Client: The target is a plasmid stabilization protein from the DPANN group.

Target sequence: MYNIHWEEKALHELEKLDSKVSSRIFKKVESLKEGLHLSDIKRLKNSDYFRLRVGDYRIIFSFEDNTITVWKVGHRNHIYDRI

Starting nanobody: QVQLVETGGGLVQAGGSLRLSCAASGNISSIDNMGWFRQAPGKQRELVAAIYPGGFIGYADSVKGRFTISRDNTKGSVYLQMNSLKPEDTAVYYCAAVVYYSDDGPIMYWGRGTQVTVSS

The two are predicted to dock like this:
């Protein structure tokens, strides 16, 4: 239903991770097309960004015009430092 | 604390429509995401529709195009419009609300559910 666009930087961040972790993240991001991760999706305060939780990792995305754009992938300890 | 109460369930013939309502009370300003789950006899509870702040919405494939979730932020209410109902939609429908105390600590609040029965 929704289209998914990966920003180049986010894709690079994903590719740097261990292949098993990277694969789990990619699969869960693909399932954002359905939007059925109720407690794993949170809107970030004072922003139009959301985060998707995958274990210790967070994926920063936005939604507009039927398109989900993935902006960042990172560990929960660091992901919010540069938002 | 959040309390949720569902209404609008009942018996309907296949092809018919129902509108479920969920009224929230308590700390309703703390609610982030809301959704509708259903549980048929002998099956696991499944999320069928979710609504997030800012207009992001999700549906299960089995209900897409037939069900519409909506939300009244001023009342802390969420609704499920169910059209073109099928016998396989028969289930107890539960309203759920998510409150985040921290990035890692969501709490799910549940209503007691409302029965929807679709006869052929």
């Amino acid at each position: 239903m929704y289209n998914i666009h990966w920003e180049e930087k986010a894709l690079h961040e994903l590719e740097k991770l261990d292949s098993k972790v990277s694969s789990r993240i990619f699969k869960k991001v693909e399932s954002l097309k359905e939007g059925l991760h109720l407690s794993d999706i949170k809107r970030l305060k004072n922003s139009d960004y959301f985060r998707l939780r995958v274990g210790d990792y967070r994926i920063i995305f936005s939604f507009e015009d039927n398109t989900i754009t993935v902006w960042k992938v990172g560990h929960r300890n660091h992901i919010y430092d540069r938002i | 604390q959040v309390q949720l109460v569902e209404t609008g369930g009942g018996l309907v013939q296949a092809g018919g429509s129902l509108r479920l309502s969920c009224a929230a009370s308590g700390n309703i300003s703390s609610i982030d995401n809301m959704g509708w789950f259903r549980q048929a006899p002998g099956k696991q509870r499944e999320l069928v529709a979710a609504i997030y702040p800012g207009g992001f919405i999700g549906y299960a494939d089995s209900v897409k195009g037939r069900f519409t979730i909506s939300r009244d932020n001023t009342k802390g209410s969420v609704y499920l419009q169910m059209n073109s109902l099928k016998p396989e939609d028969t289930a107890v429908y539960y309203c759920a609300a998510v409150v985040y105390y921290s990035d890692d600590g969501p709490i799910m609040y549940w209503g007691r559910g409302t029965q929807v029965t679709v006869s052929s």

Consultant: Every structure and every effect on binding discussed here is computed rather than measured.

Client: Numbering sequentially along each chain, what does G58→F/P106→R do to the nanobody?

Consultant: G58 in CDR2 only grazes target E34, G35 and L36, while P106 in CDR3 rests on target S39. The mutant is predicted to bind far worse. F58 presses against those three residues and target Y2, and binder Y52 loses its hold on target G35. R106 hydrogen-bonds to S39 and pairs with target D40, but lies near the positive target R53. Crowding or repulsion could be responsible.

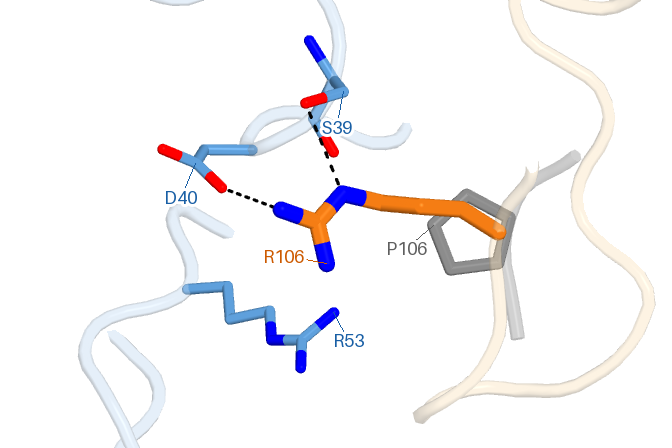
P106→R beside target S39, D40 and R53, with the old side chain gray, the new one orange and target residues blue. Dashes in these pictures mark polar contacts in a single prediction; some don't hold up in repeat predictions, and the text doesn't count them.

Client: What about D103→W on the starting design?

Consultant: D103 in CDR3 forms salt bridges with target R51 and R58, and hydrogen bonds with target Y80 and, through its own backbone, R51. This mutant is predicted to bind worse. Tryptophan merely brushes Y80, so the likely cost is the loss of that polar network.

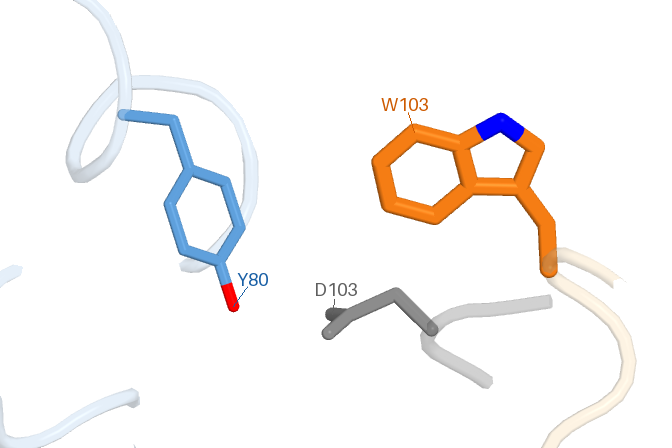
D103→W near target Y80, with the old binder laid onto the new pose.

Client: And P53→E?

Consultant: P53 in CDR2 lies against target R43. Predicted binding is worse. Glutamate still touches R43 but forms no salt bridge, so it may give up proline's rigidity for nothing in return.

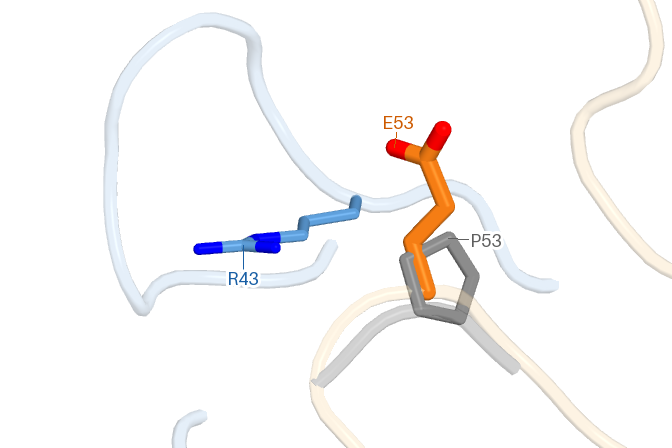
P53→E beside target R43.

Client: How does D103→L fare?

Consultant: It replaces the same aspartate, which engages target R51, R58 and Y80, and is predicted to bind worse. Leucine finds no lasting contact, and binder D104 loses its salt bridge to target R76. Two hydrophobic residues of different sizes both fall short, which suggests that charge and hydrogen bonding matter here.

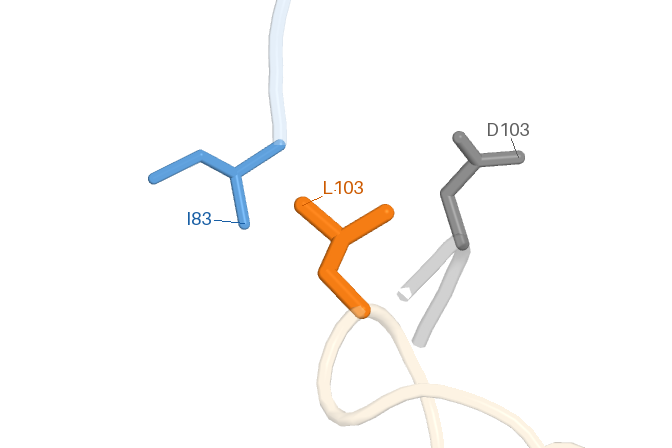
D103→L with target I83, the old binder laid onto the new pose.

Client: What happens with G58→R/Y59→W?

Consultant: G58 skims target residues 34 to 36, and its CDR2 neighbor Y59 shares a backbone-to-backbone hydrogen bond with target E34. The mutant is predicted to bind far worse. It cannot be placed reliably on the target, so its contacts are unknown. Bulk at position 58 is again a suspect, though the tryptophan may contribute.

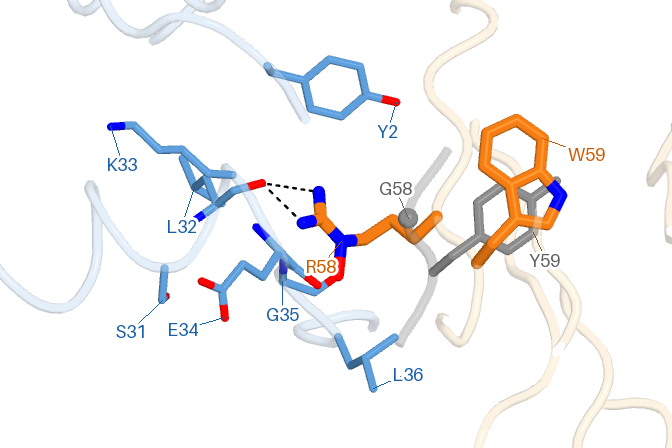
G58→R/Y59→W with target Y2 and the stretch from S31 to L36.

Client: What does F56→W do?

Consultant: F56 in CDR2 sits in a hydrophobic patch made of target Y2, F61, F63 and I68. With tryptophan, the nanobody is predicted to bind far worse. The larger ring also reaches target L32, G35 and I41, but binder Y52 loses its hydrogen bond to the backbone of target L38. The extra bulk may disturb the neighboring fit, so touching more of the target need not help.

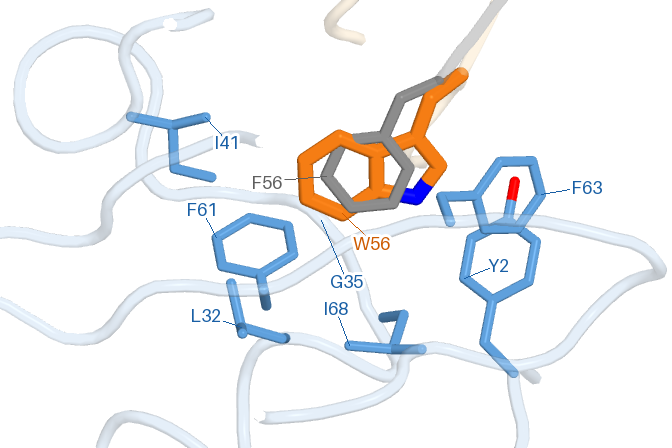
F56→W among target Y2, L32, G35, I41, F61, F63 and I68.

Client: And Y52→S?

Consultant: Y52 in CDR2 hydrogen-bonds to the target backbone at G35, H37 and L38, and nestles against target G35, L38 and I41. Far worse binding is predicted, with no dependable pose. Serine keeps a hydroxyl but is probably too short to reach that backbone or fill the space the ring leaves.

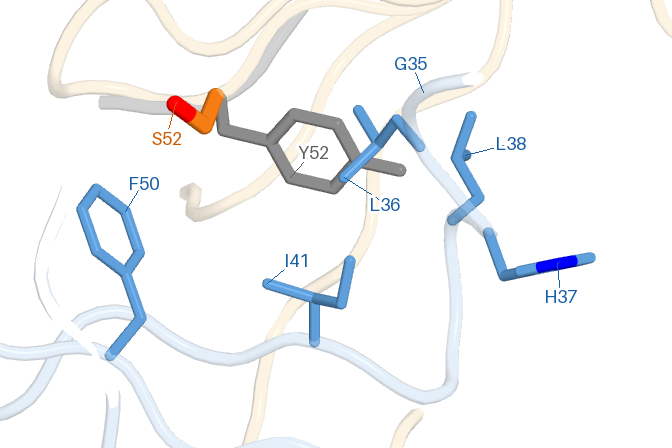
Y52→S with target G35, L36, H37, L38, I41 and F50.

Client: How about Y100→F?

Consultant: Y100 in CDR3 hydrogen-bonds to the backbone of target S39 and I41 and leans on target K42. This mutant is predicted to bind better and becomes the working design. Phenylalanine lies against S39 and K42 without those bonds. Perhaps they do not repay the cost of stripping water from the hydroxyl, but the contacts alone do not explain the gain.

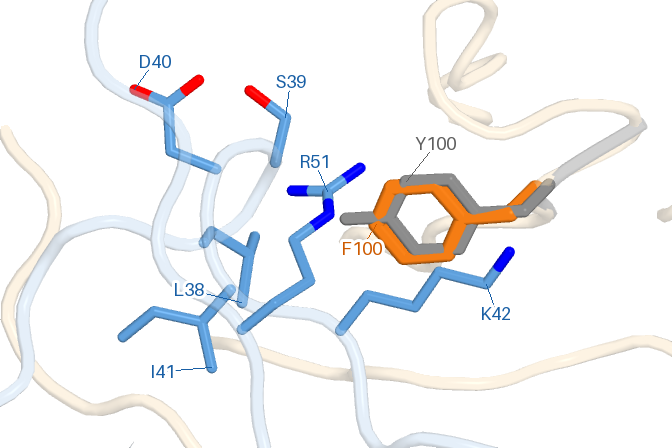
Y100→F beside target L38 through K42 and R51.

Client: With F100 carried forward, what does G58→Y do?

Consultant: The glycine has only glancing contact with target E34, G35 and L36. The mutant is predicted to bind far worse. Tyrosine meets E34 and G35 and bonds to the E34 backbone, but binder Y52 loses target G35 and binder L47 loses target L38, just as in the phenylalanine mutant. This single replacement shows that a large residue at 58 is enough to hurt the prediction, probably by displacing neighboring contacts.

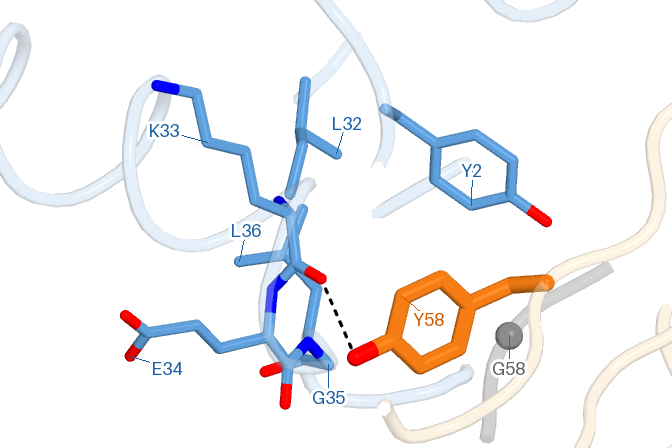
G58→Y with target Y2 and L32 through L36.

Client: What comes of N33→Q?

Consultant: N33 in CDR1 hydrogen-bonds to the backbone of target L38 and I41 and touches L38. Binding is predicted to be far worse. Glutamine makes the same contacts, so they offer no explanation. Its longer chain may have to strain to reach the same partners.

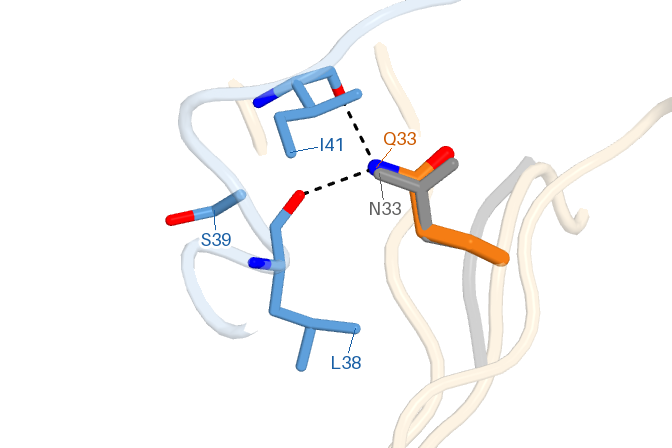
N33→Q beside target L38, S39 and I41.

Client: And G35→F, at the binder's own position 35?

Consultant: This CDR1 glycine just brushes target L38. The mutant is predicted to bind far worse, and no trustworthy pose emerges. A ring here may block the space L38 occupies or upset the nanobody's own packing.

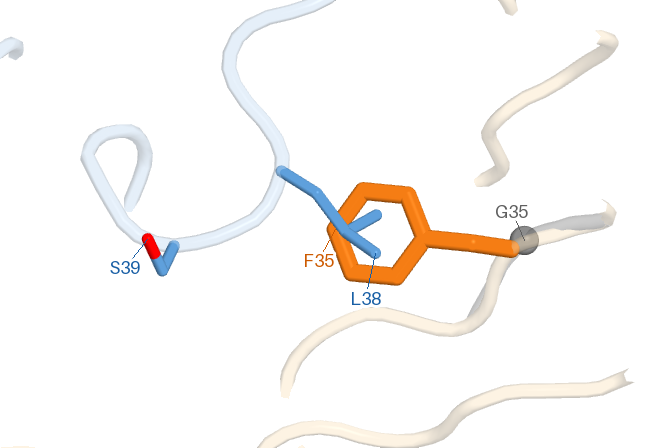
G35→F near target L38 and S39, with the mutant laid onto the earlier design's pose.

Client: What about P106→Y/M108→R?

Consultant: Both are in CDR3, where P106 rests on target S39 and M108 on target L38. The mutant is predicted to bind better, so both replacements join the working design. Y106 keeps the contact with S39, while R108 trades the L38 contact for a hydrogen bond to S39. That bond may help, but neither replacement can be credited alone.

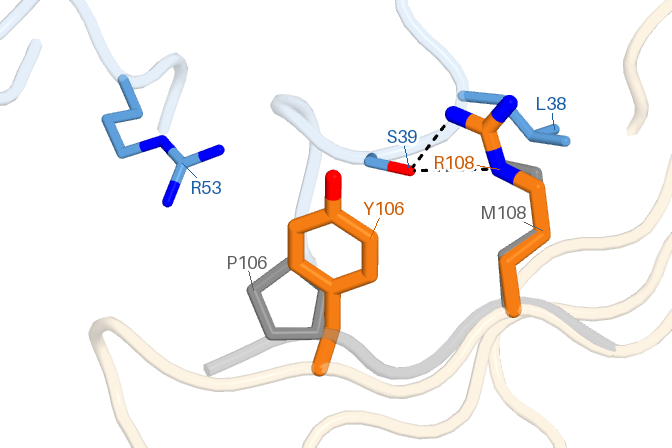
P106→Y/M108→R with target L38, S39 and R53.

Client: From there, how does Y106→Q compare?

Consultant: Y106 lies against target S39. Predicted binding is about the same, and the working design keeps tyrosine. Glutamine adds hydrogen bonds to the side chain and backbone of S39 without a net gain. An aromatic ring seems unnecessary here.

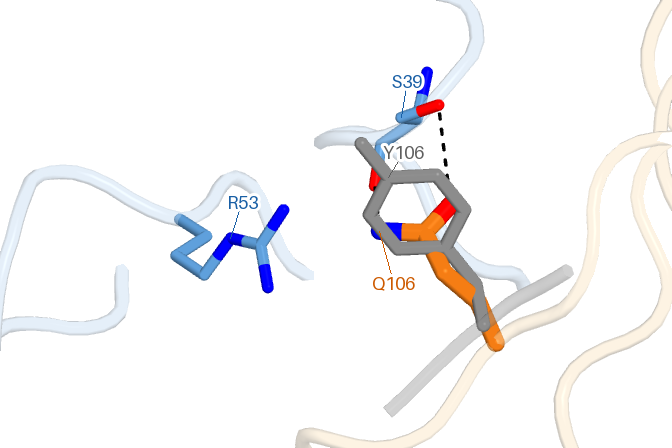
Y106→Q beside target S39 and R53.

Client: What does G54→L do?

Consultant: G54 in CDR2 scarcely reaches target R43. The mutant is predicted to bind better, and L54 enters the working design. Leucine settles against target R43, D48 and F50, although binder F56 loses a contact with target G35. Unlike position 58, this glycine apparently borders free space that a side chain can usefully fill.

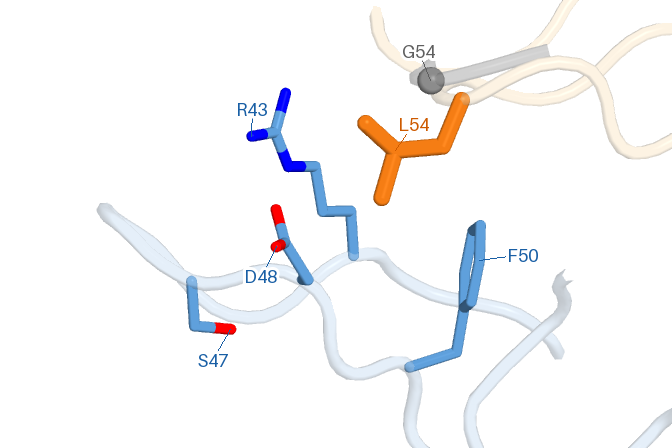
G54→L among target R43, S47, D48 and F50.

Client: And I57→T/G105→T?

Consultant: I57 in CDR2 hydrogen-bonds through its backbone to target Y2, and G105 in CDR3 has no stable target contact. The mutant is predicted to bind about as well, so neither replacement is kept. T57 retains the backbone bond and adds another hydrogen bond to Y2, while T105 stays unengaged. Binder D103 gains packing against target R58 and binder S102 loses a backbone bond to target K42, so small changes may cancel.

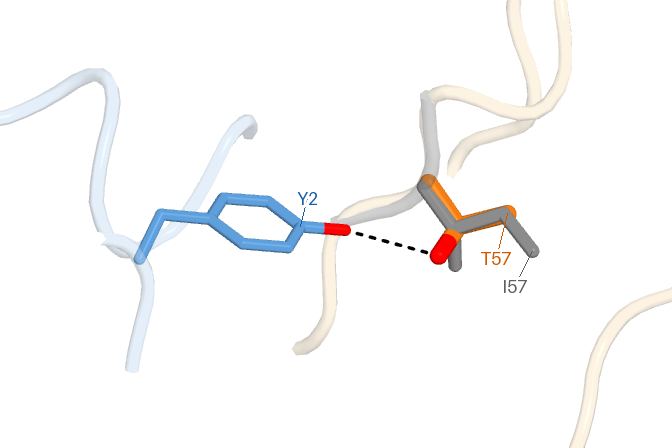
I57→T beside target Y2.

Client: How about G55→S?

Consultant: G55 in CDR2 grazes target F63. Predicted binding is essentially unchanged, and glycine stays. Serine touches F63 just as lightly, so it seems to add nothing at the interface.

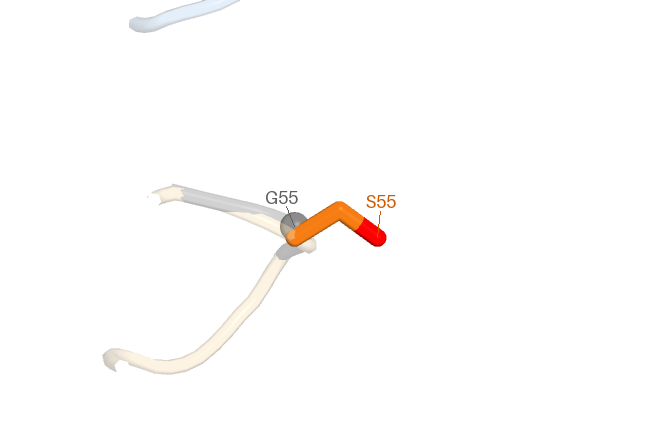
G55→S, with no target residue close enough to be drawn.

Client: What happens with L54→E/G55→M?

Consultant: L54 contacts target R43, D48 and F50, while G55 skims target F63. This mutant is predicted to bind worse. E54 forms a salt bridge with R43, but loses F50 and brings its negative charge close to D48. M55 still hardly meets F63. Lost packing and repulsion at 54 plausibly outweigh the salt bridge, though methionine's share cannot be separated.

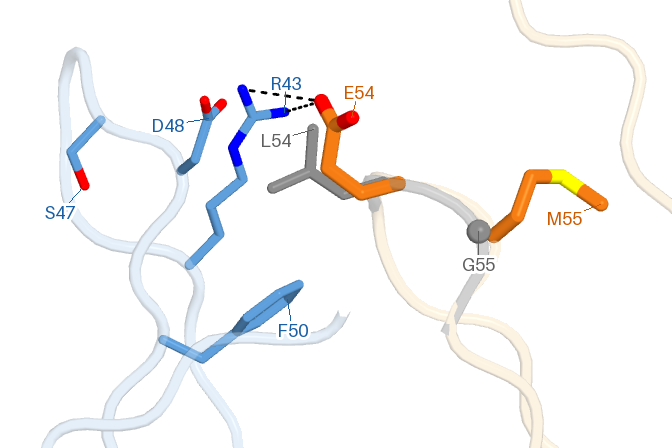
L54→E/G55→M with target R43, S47, D48 and F50.

Client: What about I57→T by itself?

Consultant: The isoleucine holds target Y2 through a backbone hydrogen bond. The mutant is predicted to bind much like the working design, which stays as it is. Threonine again preserves that bond and adds another to Y2, suggesting that the choice between these side chains matters little.

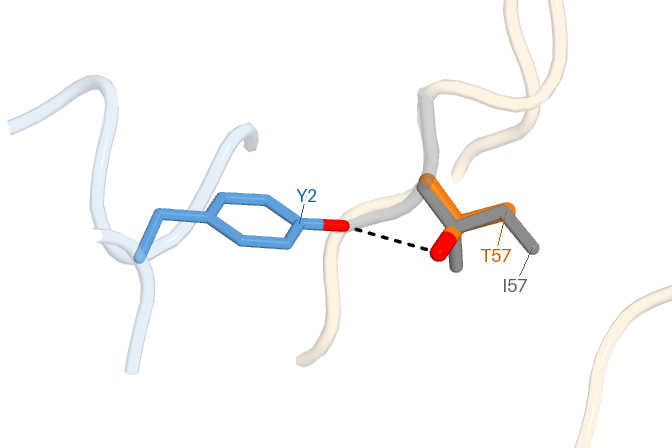
I57→T next to target Y2.

Client: And Y59→I?

Consultant: Y59 pairs its backbone with that of target E34. There is no appreciable change in predicted binding, so tyrosine stays. Isoleucine keeps the bond. Nearby, binder D61 gains contact with E34 and binder F56 with target F50, while binder Y52 loses packing against target H37. A backbone interaction can survive a change of side chain, which probably explains the tolerance.

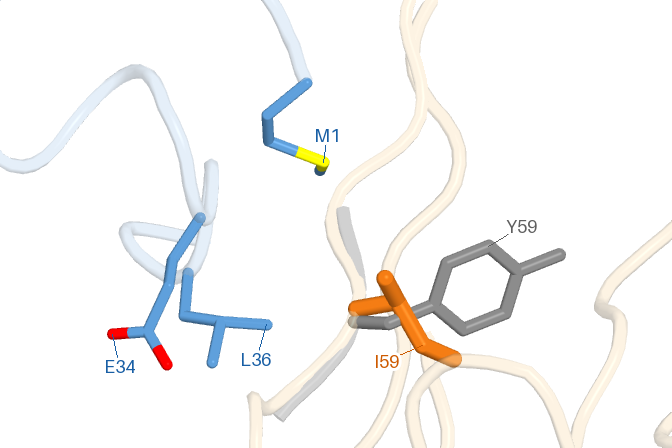
Y59→I with target M1, E34 and L36.

Client: Which design comes out best overall?

Consultant: The working design carrying G54→L/Y100→F/P106→Y/M108→R. It is predicted to bind far better than the start, and its interface is modelled with confidence.

Final sequence: QVQLVETGGGLVQAGGSLRLSCAASGNISSIDNMGWFRQAPGKQRELVAAIYPLGFIGYADSVKGRFTISRDNTKGSVYLQMNSLKPEDTAVYYCAAVVFYSDDGYIRYWGRGTQVTVSS

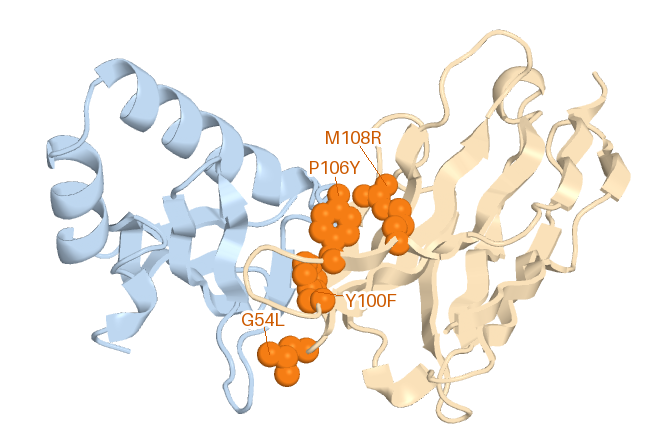
The whole final complex, with the target pale blue, the binder pale orange and side chains that differ from the start as orange spheres.

Client: So what does this target want from a binder?

Consultant: The predictions favor a close fit around the target's stretch from G35 to I41. Binder N33 and Y52 hydrogen-bond to its backbone, while binder F37 and V98 help enclose target L38. Beside that, they favor phenylalanine at binder 56 for the patch of target Y2, F61, F63 and I68. Aspartate is favored at binder 103, where together with D104 it meets target R51, R58 and R76.

The predicted gains lie around this core: leucine at binder 54 against target R43, D48 and F50, a ring without a hydroxyl at binder 100, and Y106 together with R108 at target S39. Glutamine serves about equally at binder 106, as do serine at 55, threonine at 57 and isoleucine at 59.

The predictions argue against bulky replacements for binder G35 and G58, enlarging N33 or F56, shrinking Y52, and making D103 hydrophobic. Neither mutant that puts glutamate near target R43 is favored. An added hydrogen bond or salt bridge is no promise of better predicted binding here, and added bulk seems to help only where it leaves the core's fit intact.